Design review of a minibinder against a Pseudomonadaceae phosphonoacetaldehyde phosphonohydrolase-related protein

Target sequence: MLASPIQALVFEYAGTLIESRCTEHPELLPGHQALENCLARRGIPVAVLFDDELPATARLLPETWLCLPALPQRRFPAPDPLLKAATHLAVDQLRRGVLVSGTVAGVQAGLNAGWWTIGTAMSGPLPSVGLNLWRDMEPADQDRVRMQATLGLMNAGAHYVIDTIADLNECLLDIQTRLERNERP

Starting binder: MPLELDVGEYRLYAERLPGDDPDEPEYRIFLSIKDDPSRSYRWNEIVGEEDVPARLASLRETVEELL

Here is the predicted structure of the unmutated complex.
Amino acid sequence: MLASPIQALVFEYAGTLIESRCTEHPELLPGHQALENCLARRGIPVAVLFDDELPATARLLPETWLCLPALPQRRFPAPDPLLKAATHLAVDQLRRGVLVSGTVAGVQAGLNAGWWTIGTAMSGPLPSVGLNLWRDMEPADQDRVRMQATLGLMNAGAHYVIDTIADLNECLLDIQTRLERNERP
Amino acid sequence: MPLELDVGEYRLYAERLPGDDPDEPEYRIFLSIKDDPSRSYRWNEIVGEEDVPARLASLRETVEELL
């Protein structure tokens, strides 16, 4: 049995799979391989939303993941890109969709679409510094930067906020349990 | 034993990890919005039992500075 009650997992590419403050050489964030393996084992359909033409780094993603271009006339927080992804992934009920986003606009789009919404606080644009600099800060400063980004996504209405995709699996398990209880976002 | 602190509209709390070593219990720190218990933040930090009160107090101070 491989089917999950989650019928779509959609990433806003920048801020989740790569750091929004990425330099000239973007890399997929740590934990992506374990996440890819977990999603494959559970049979969770995946799409990735891009702002631009498909970047060269998209070739690093599993071939089974659907890559979707931006809708320039219907940007986040409009829900349209998620509704289009739902159509492509054959989602039966909007509550079976999950958005992962590092931005306030993305979180708002997930809520507007009626999806479960997970915010990635530390890989999106909300922190005042990138992850490399953050790791070198004193603990109190690390907490302040992290809390500011976290509160931003919580106040936007995200159902879950995590630091990066390395922490995503537990959110997905919790959502699966809530869906099995017939809960909706 | 409830391990929680309120700060503004938020609640910081700790929950014991399932399947931990009973001789060395571990807790995960969470943040939630008090008026919307269906939504929670996973601060996803694991601390030993003896450190929970100090860690919650420190994070409460951090939230207070940002309010």
């Amino acid at each position: 049995m491989l089917a999950s009650p989650i019928q779509a997992l959609v990433f806003e590419y920048a801020g989740t799979l790569i750091e929004s403050r990425c330099t000239e050489h973007p890399e997929l964030l740590p934990g992506h391989q374990a996440l890819e393996n977990c999603l494959a084992r559970r049979g969770i359909p995946v799409a990735v939303l891009f702002d631009d033409e498909l970047p060269a780094t998209a070739r690093l993603l599993p071939e089974t993941w659907l890559c979707l271009p931006a809708l320039p006339q219907r940007r986040f927080p409009a829900p349209d890109p998620l509704l289009k992804a739902a159509t492509h992934l054959a989602v039966d009920q909007l509550r079976r969709g999950v958005l992962v986003s590092g931005t306030v606009a993305g979180v708002q789009a997930g809520l507007n679409a009626g999806w479960w919404t997970i915010g990635t606080a530390m890989s999106g644009p909300l922190p005042s510094v990138g992850l490399n600099l953050w790791r070198d800060m004193e603990p109190a400063d690390q907490d302040r930067v992290r809390m500011q980004a976290t509160l931003g996504l919580m106040n936007a209405g995200a159902h879950y906020v995590i630091d990066t995709i390395a922490d995503l699996n537990e959110c997905l398990l919790d959502i699966q349990t809530r869906l099995e209880r017939n809960e909706r976002p | 034993m409830p391990l929680e602190l309120d700060v503004g509209e938020y609640r910081l709390y700790a929950e014991r990890l399932p399947g931990d070593d009973p001789d060395e219990p571990e807790y995960r720190i969470f943040l939630s919005i008090k008026d919307d218990p269906s939504r929670s933040y996973r601060w996803n930090e694991i601390v030993g039992e003896e450190d929970v009160p100090a860690r919650l107090a420190s994070l409460r101070e951090t939230v207070e500075e940002l309010l």

The site spans a target helix from Asp143 to Asn155, a strand around Val161 with its flanking loops, and a helix carrying Glu170, Asp174 and Arg178. The starting binder pairs its fourth strand with the target strand, while its sheet and helix cover Met147, Leu151 and Met154. Throughout, residues numbered up to 67 are the binder's and higher ones are the target's.

Structures and outcomes alike are computational predictions, unconfirmed by experiment. Each round modifies the current lead, initially the starting binder, and its swaps carry forward only if it outperforms that lead.

Round 1. R28F and L31F in the third strand, with L66I in the helix, underperform the starting binder in silico. Phe31 adds contact with Met147 and Ile66 keeps the leucine's partners, but Phe28 gives up the salt bridge to Glu170. The extra packing may not repay that loss or the changes in shape.

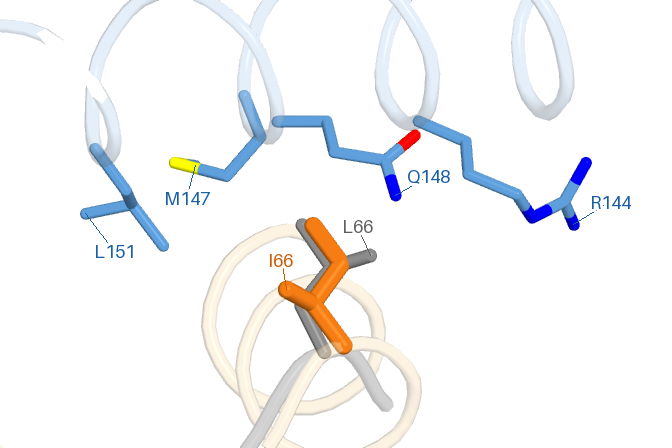
L66I beside target Arg144, Met147, Gln148 and Leu151, with the old side chain gray, the new one orange and target residues blue. Each close-up shows one of several predicted models, with close polar atoms joined by dashes; only those that persist from model to model count as bonds in the text.

Round 2. With R39N in the fourth strand, E45Q in the following loop and V63F in the helix, the design underperforms by a wide margin. Asn39 loses the arginine's hydrogen bond to the Gly157 backbone. Phe63 reaches Leu151, but Leu66 leaves that residue and Thr62 leaves Met147, suggesting that the ring displaces its neighbours.

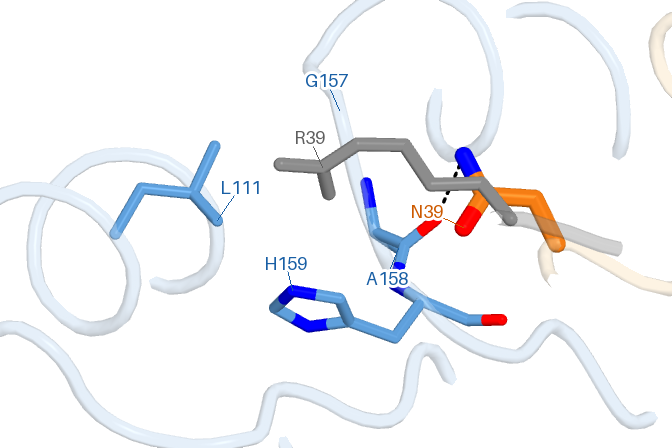
R39N with target Gly157, Ala158 and His159.

Round 3. The strand swaps Y10F, I33F and R42I together outperform the starting binder in silico, giving a new current lead. Phe10 stays against Leu151 and Met154 without the hydrogen bond to Asn155, and Phe33 keeps contact with Met154. Ile42 packs against Met154 and Val161, whereas Arg42 made a backbone hydrogen bond to Val161. A more hydrophobic cover for Met154 plausibly helps, though no swap can be credited alone.

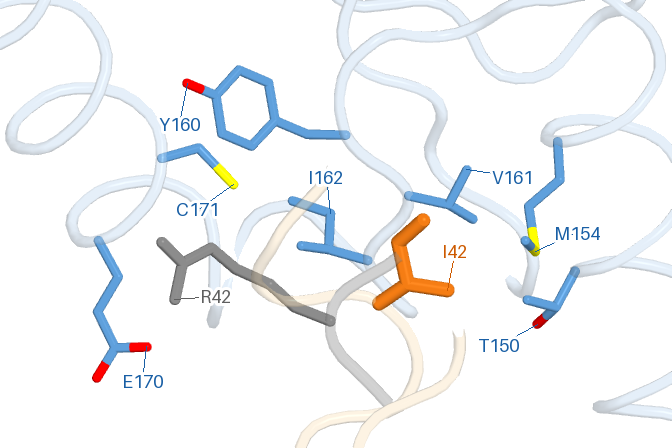
R42I among target Thr150, Met154, Val161 and Glu170.

Round 4. Combining L31M, the loop swap W43Y and the helix swap L59R makes the design underperform the current lead badly. Met31 reaches more of the hydrophobic patch, but Tyr43 abandons the tryptophan's contacts with Arg146 and Met147. Arg59 forms a salt bridge with Asp143 while approaching Arg146, so repulsion may offset the attraction.

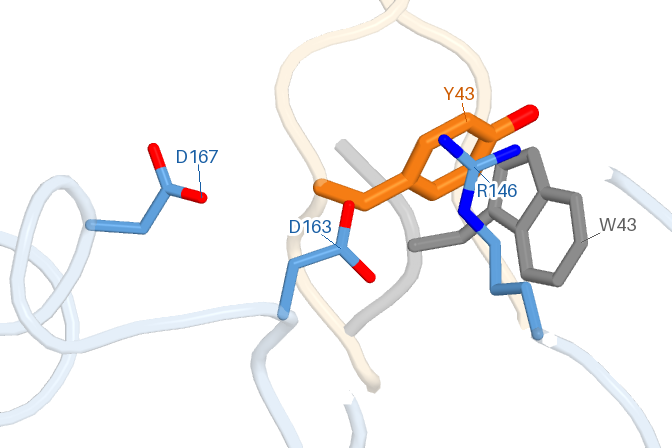
W43Y near target Arg146, Asp163 and Asp167, with the old binder superposed on the new pose.

Round 5. L31W, R39E and the helix swap R55K underperform heavily in silico. Trp31 spreads over Met147, Leu151 and Met154, Glu39 only grazes the target, as Arg39 did, and Lys55 preserves the salt bridge to Asp143. Binder Glu45 now lies near Asp143 and Thr62 loses it, but these contacts hardly explain so large a drop.

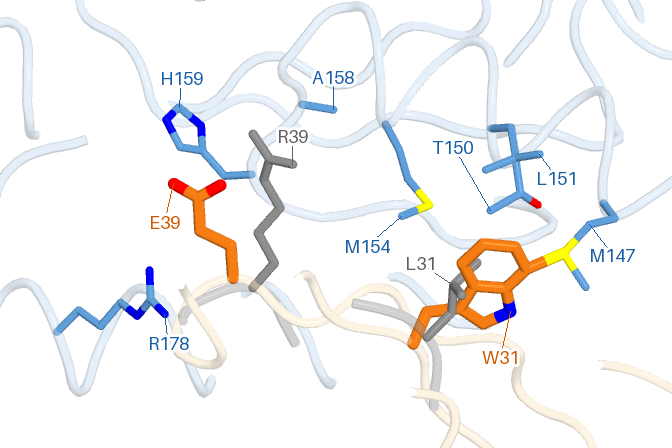
L31W and R39E with target Met147, Leu151, Met154, His159 and Arg178.

Round 6. The variant carrying L31T, F33V and R55A greatly underperforms the current lead. It cannot be placed reliably on the target, so its contacts are unknown. Shrinking two side chains that cover Met154 while removing the charge that pairs with Asp143 may leave too little to hold it.

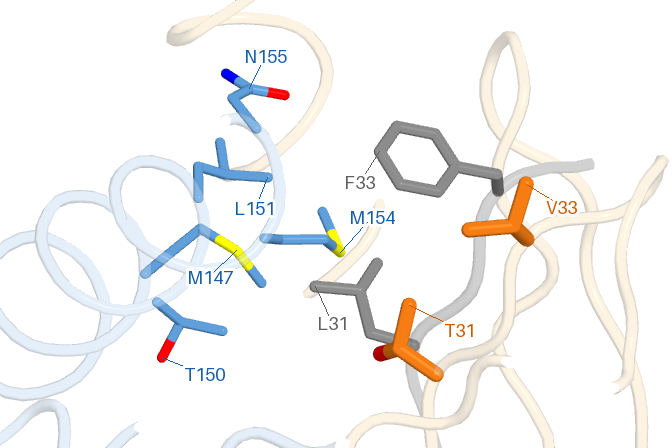
L31T and F33V with target Met147, Leu151 and Met154.

Round 7. Together, R39I, R55Y and V63L underperform sharply. Ile39 rests against His159 and Leu63 adds Leu151, while Tyr55 replaces the Asp143 salt bridge with a hydrogen bond. Ile42 also comes away from Met154 and Val161. The lost charge pairing and rearranged packing could both contribute.

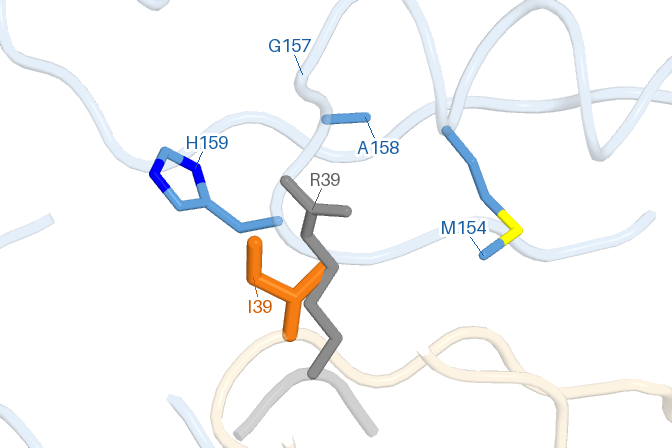
R39I beside target Met154, Gly157, Ala158 and His159.

Round 8. Swapping in F33W, R55M and L59K yields a design that underperforms severely in silico. Trp33 extends to Asn155, Met55 has no stable partner, and Lys59 takes over the Asp143 salt bridge. Like Arg59 earlier, it sits near Arg146, which suggests that position 59 is a poor place for positive charge.

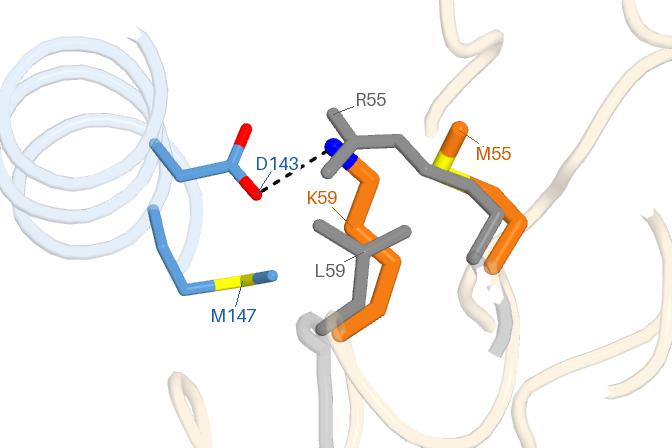
L59K and R55M with target Asp143 and Met147.

Round 9. Y41T and I42V in the fourth strand, joined by R55V, also underperform by a large margin. Thr41 trades the tyrosine's contacts with Tyr160, Glu170 and Asp174 for Thr150, Met154 and Val161. Val42 only brushes Val161, and Val55 loses Asp143. The missing salt bridge and smaller side chain at 41 are plausible causes.

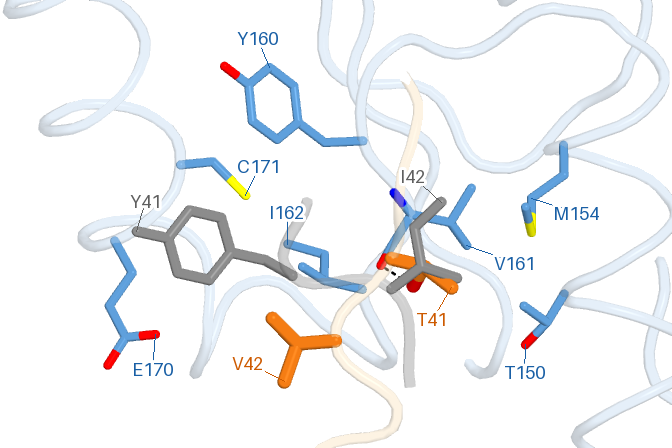
Y41T and I42V among target Thr150, Met154, Tyr160, Val161 and Glu170.

Round 10. With F10Y, the loop swap S38D and R55Q, the design underperforms the current lead. Tyr10 regains its hydrogen bond to Asn155, and Asp38 makes a backbone hydrogen bond with Arg178. Those gains apparently fail to compensate for neutral Gln55 scarcely reaching Asp143 and Ile42 losing its packing.

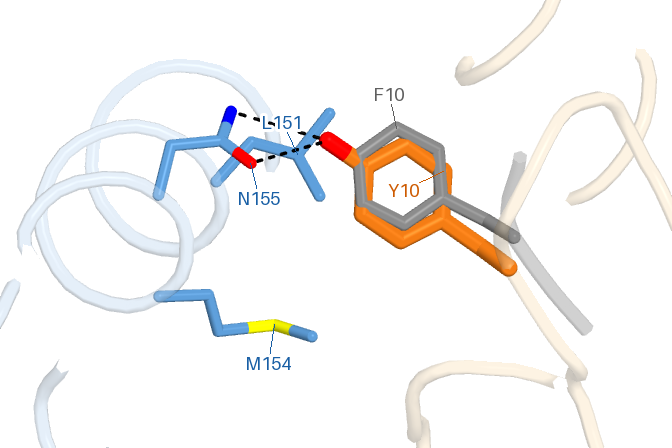
F10Y beside target Leu151, Met154 and Asn155.

Round 11. Y41M, W43E and E45N underperform in silico. Met41 retains only Tyr160 of the tyrosine's partners, and Asn45 remains peripheral. Glu43 forms a salt bridge with Arg146 in place of the tryptophan's packing. The new charge pair seems insufficient to make up for the surface lost.

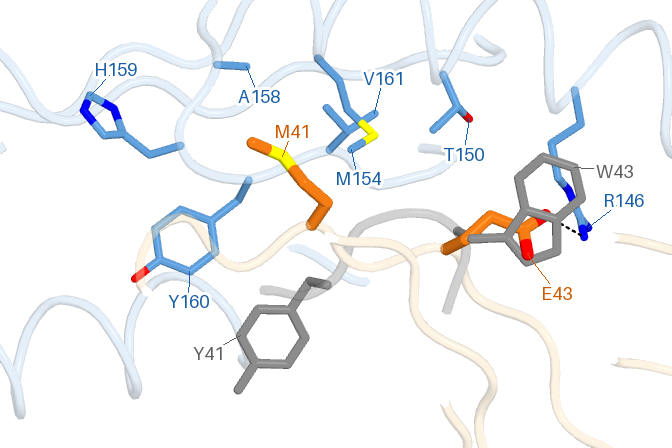
Y41M and W43E near target Arg146 and Tyr160, with the old binder superposed on the new pose.

Round 12. The combination of E9F in a loop, F33E and E65N in the helix underperforms the current lead. Positions 9 and 65 go from marginal contact to nothing stable. Glu33 largely withdraws from Met154, the likeliest cost, since a carboxylate is a poor partner for methionine.

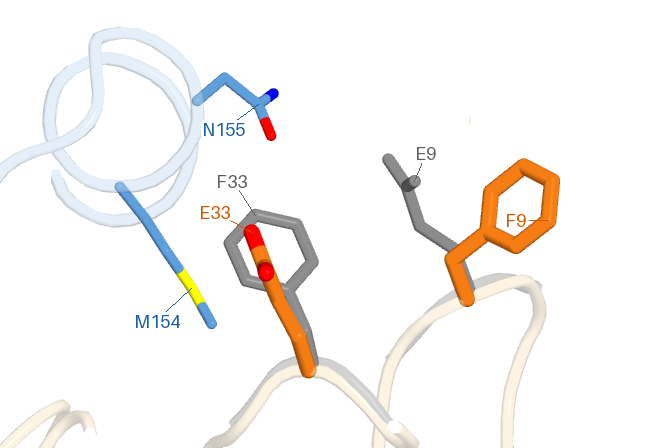
F33E and E9F with target Met154 and Asn155.

Round 13. Two reversions, F33I and I42R, come with the loop swap N44A, and the result underperforms. Ile33 only skims Met154, while Arg42 exchanges hydrophobic packing for a backbone bond to Val161 and a salt bridge to Glu170. Ala44 trades a hydrogen bond with Glu170 for a backbone one with Arg146. Thinner cover over Met154 may be responsible.

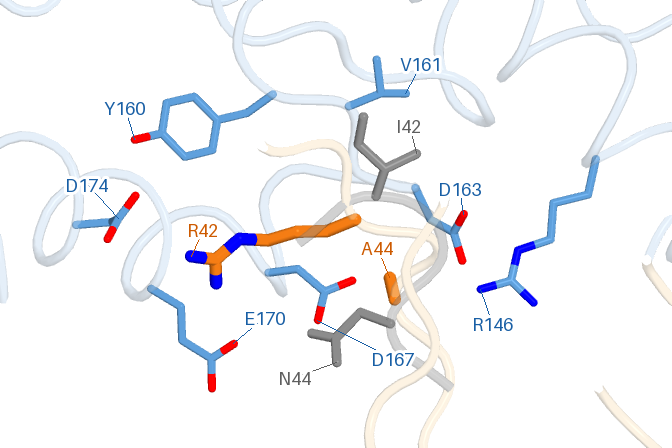
I42R and N44A with target Arg146, Val161 and Glu170.

Round 14. L31N, I42Y and R55Y strongly underperform in silico. Asn31 still meets Met154, but with a polar amide. Tyr42 shifts toward Ile162, Glu170 and Cys171, and Tyr55 again offers Asp143 a neutral partner. Contacts remain plentiful, so their chemistry may be the problem.

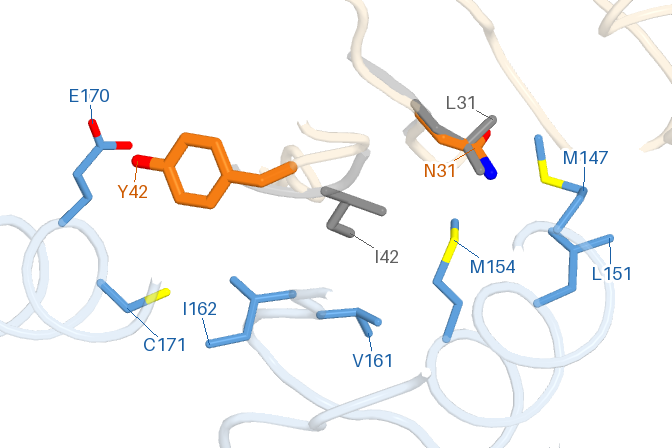
I42Y and L31N among target Met154, Val161, Ile162, Glu170 and Cys171.

Round 15. A design with F33M, R39H and N44V underperforms the current lead. Met33 keeps Met154 and His39 lies against His159. Val44 loses the hydrogen bond to Glu170 and takes over Trp43's backbone bond to Arg146. These modest shifts point to no clear cause.

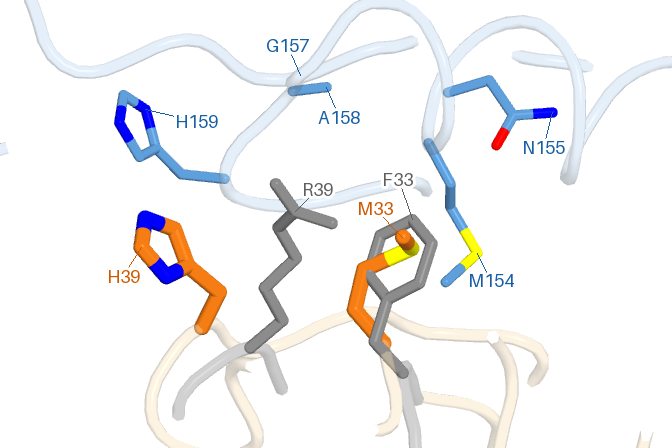
R39H and F33M with target Met154, Asn155 and His159.

Round 16. R28E, the fourth-strand swap S40E and I42V roughly match the current lead in silico and are not kept. Glu28 loses the Glu170 salt bridge, Glu40 finds no lasting partner, and Val42 gives up most of the isoleucine's packing. Neither that salt bridge nor that packing appears essential, which cautions against blaming them alone for earlier losses.

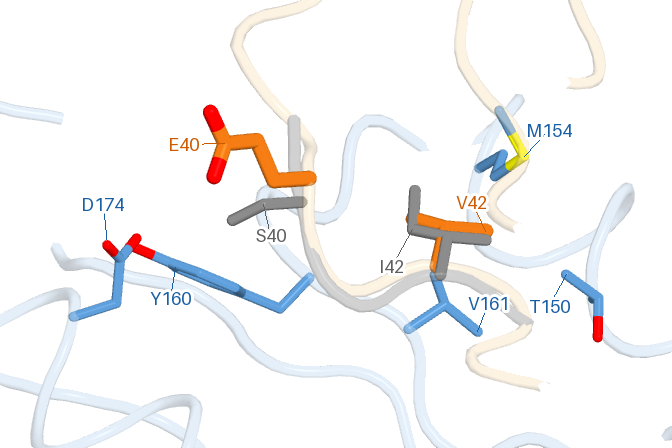
I42V and S40E beside target Met154, Tyr160, Val161 and Asp174.

Round 17. With S40Q, W43G and N44S, the design outperforms the current lead in silico and replaces it. Where Ser40 made only light contact, Gln40 pairs its backbone with His159 and Val161 and lies against Tyr160. Gly43 gives up the tryptophan's contacts, and Ser44 hydrogen-bonds to Asp163, whereas Asn44 bonded to Glu170. Tyr41 moves from Tyr160 and Asp174 toward Met147, Ile42 leaves Met154, Arg28 gains Asp167, and Arg39 bonds to the Met154 backbone. A smaller, more flexible loop may let the strands pair better, though the swaps are not tested separately.

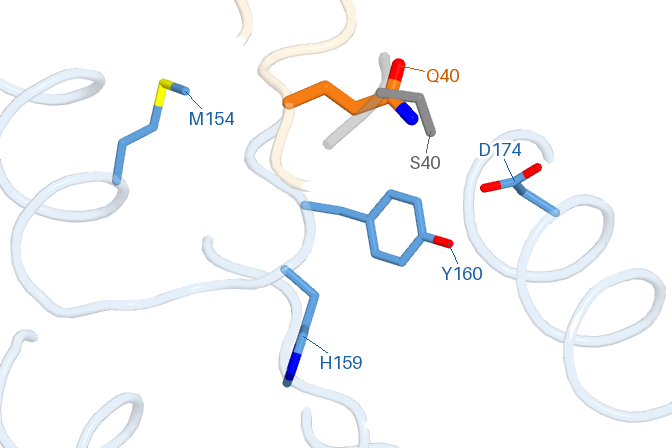
S40Q with target Met154, His159, Tyr160 and Asp174.

The best design overall comes from round 17. It carries Y10F, I33F, S40Q, R42I, W43G and N44S, outperforms the starting binder in silico, and has a confidently predicted interface.

Final binder: MPLELDVGEFRLYAERLPGDDPDEPEYRIFLSFKDDPSRQYIGSEIVGEEDVPARLASLRETVEELL

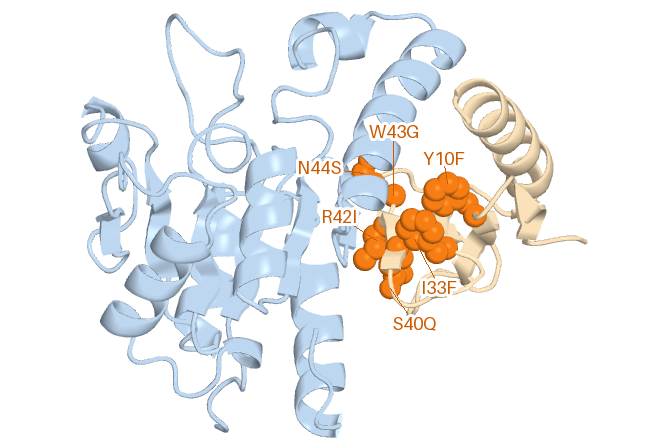
The final complex, with the target pale blue, the binder pale orange and side chains that differ from the start as orange spheres.

Because swaps always come in groups, what this target wants at any one position is an inference. The predictions favor hydrophobic cover for Met147, Leu151 and Met154, supplied by Phe10, Leu31 and Phe33 on the sheet and Thr62, Val63 and Leu66 on the helix. More bulk is no sure gain: every design that enlarges 31 or 63 underperforms, as does every one replacing Phe33 or making 31 polar.

Along the target strand, they favor backbone pairing through Gln40 and Ile42, an aromatic Tyr41, and small residues at 43 and 44, with Ser44 hydrogen-bonding to Asp163. Valine appears tolerable at 42.

Among the charges, they favor Arg55 opposite Asp143 and Arg39 near the end of the target's Met154 helix. Every design replacing either underperforms, even with lysine at 55, whereas Arg28 seems more negotiable. They argue against positive charge at 59, close to Arg146, and against a carboxylate at 33, facing Met154.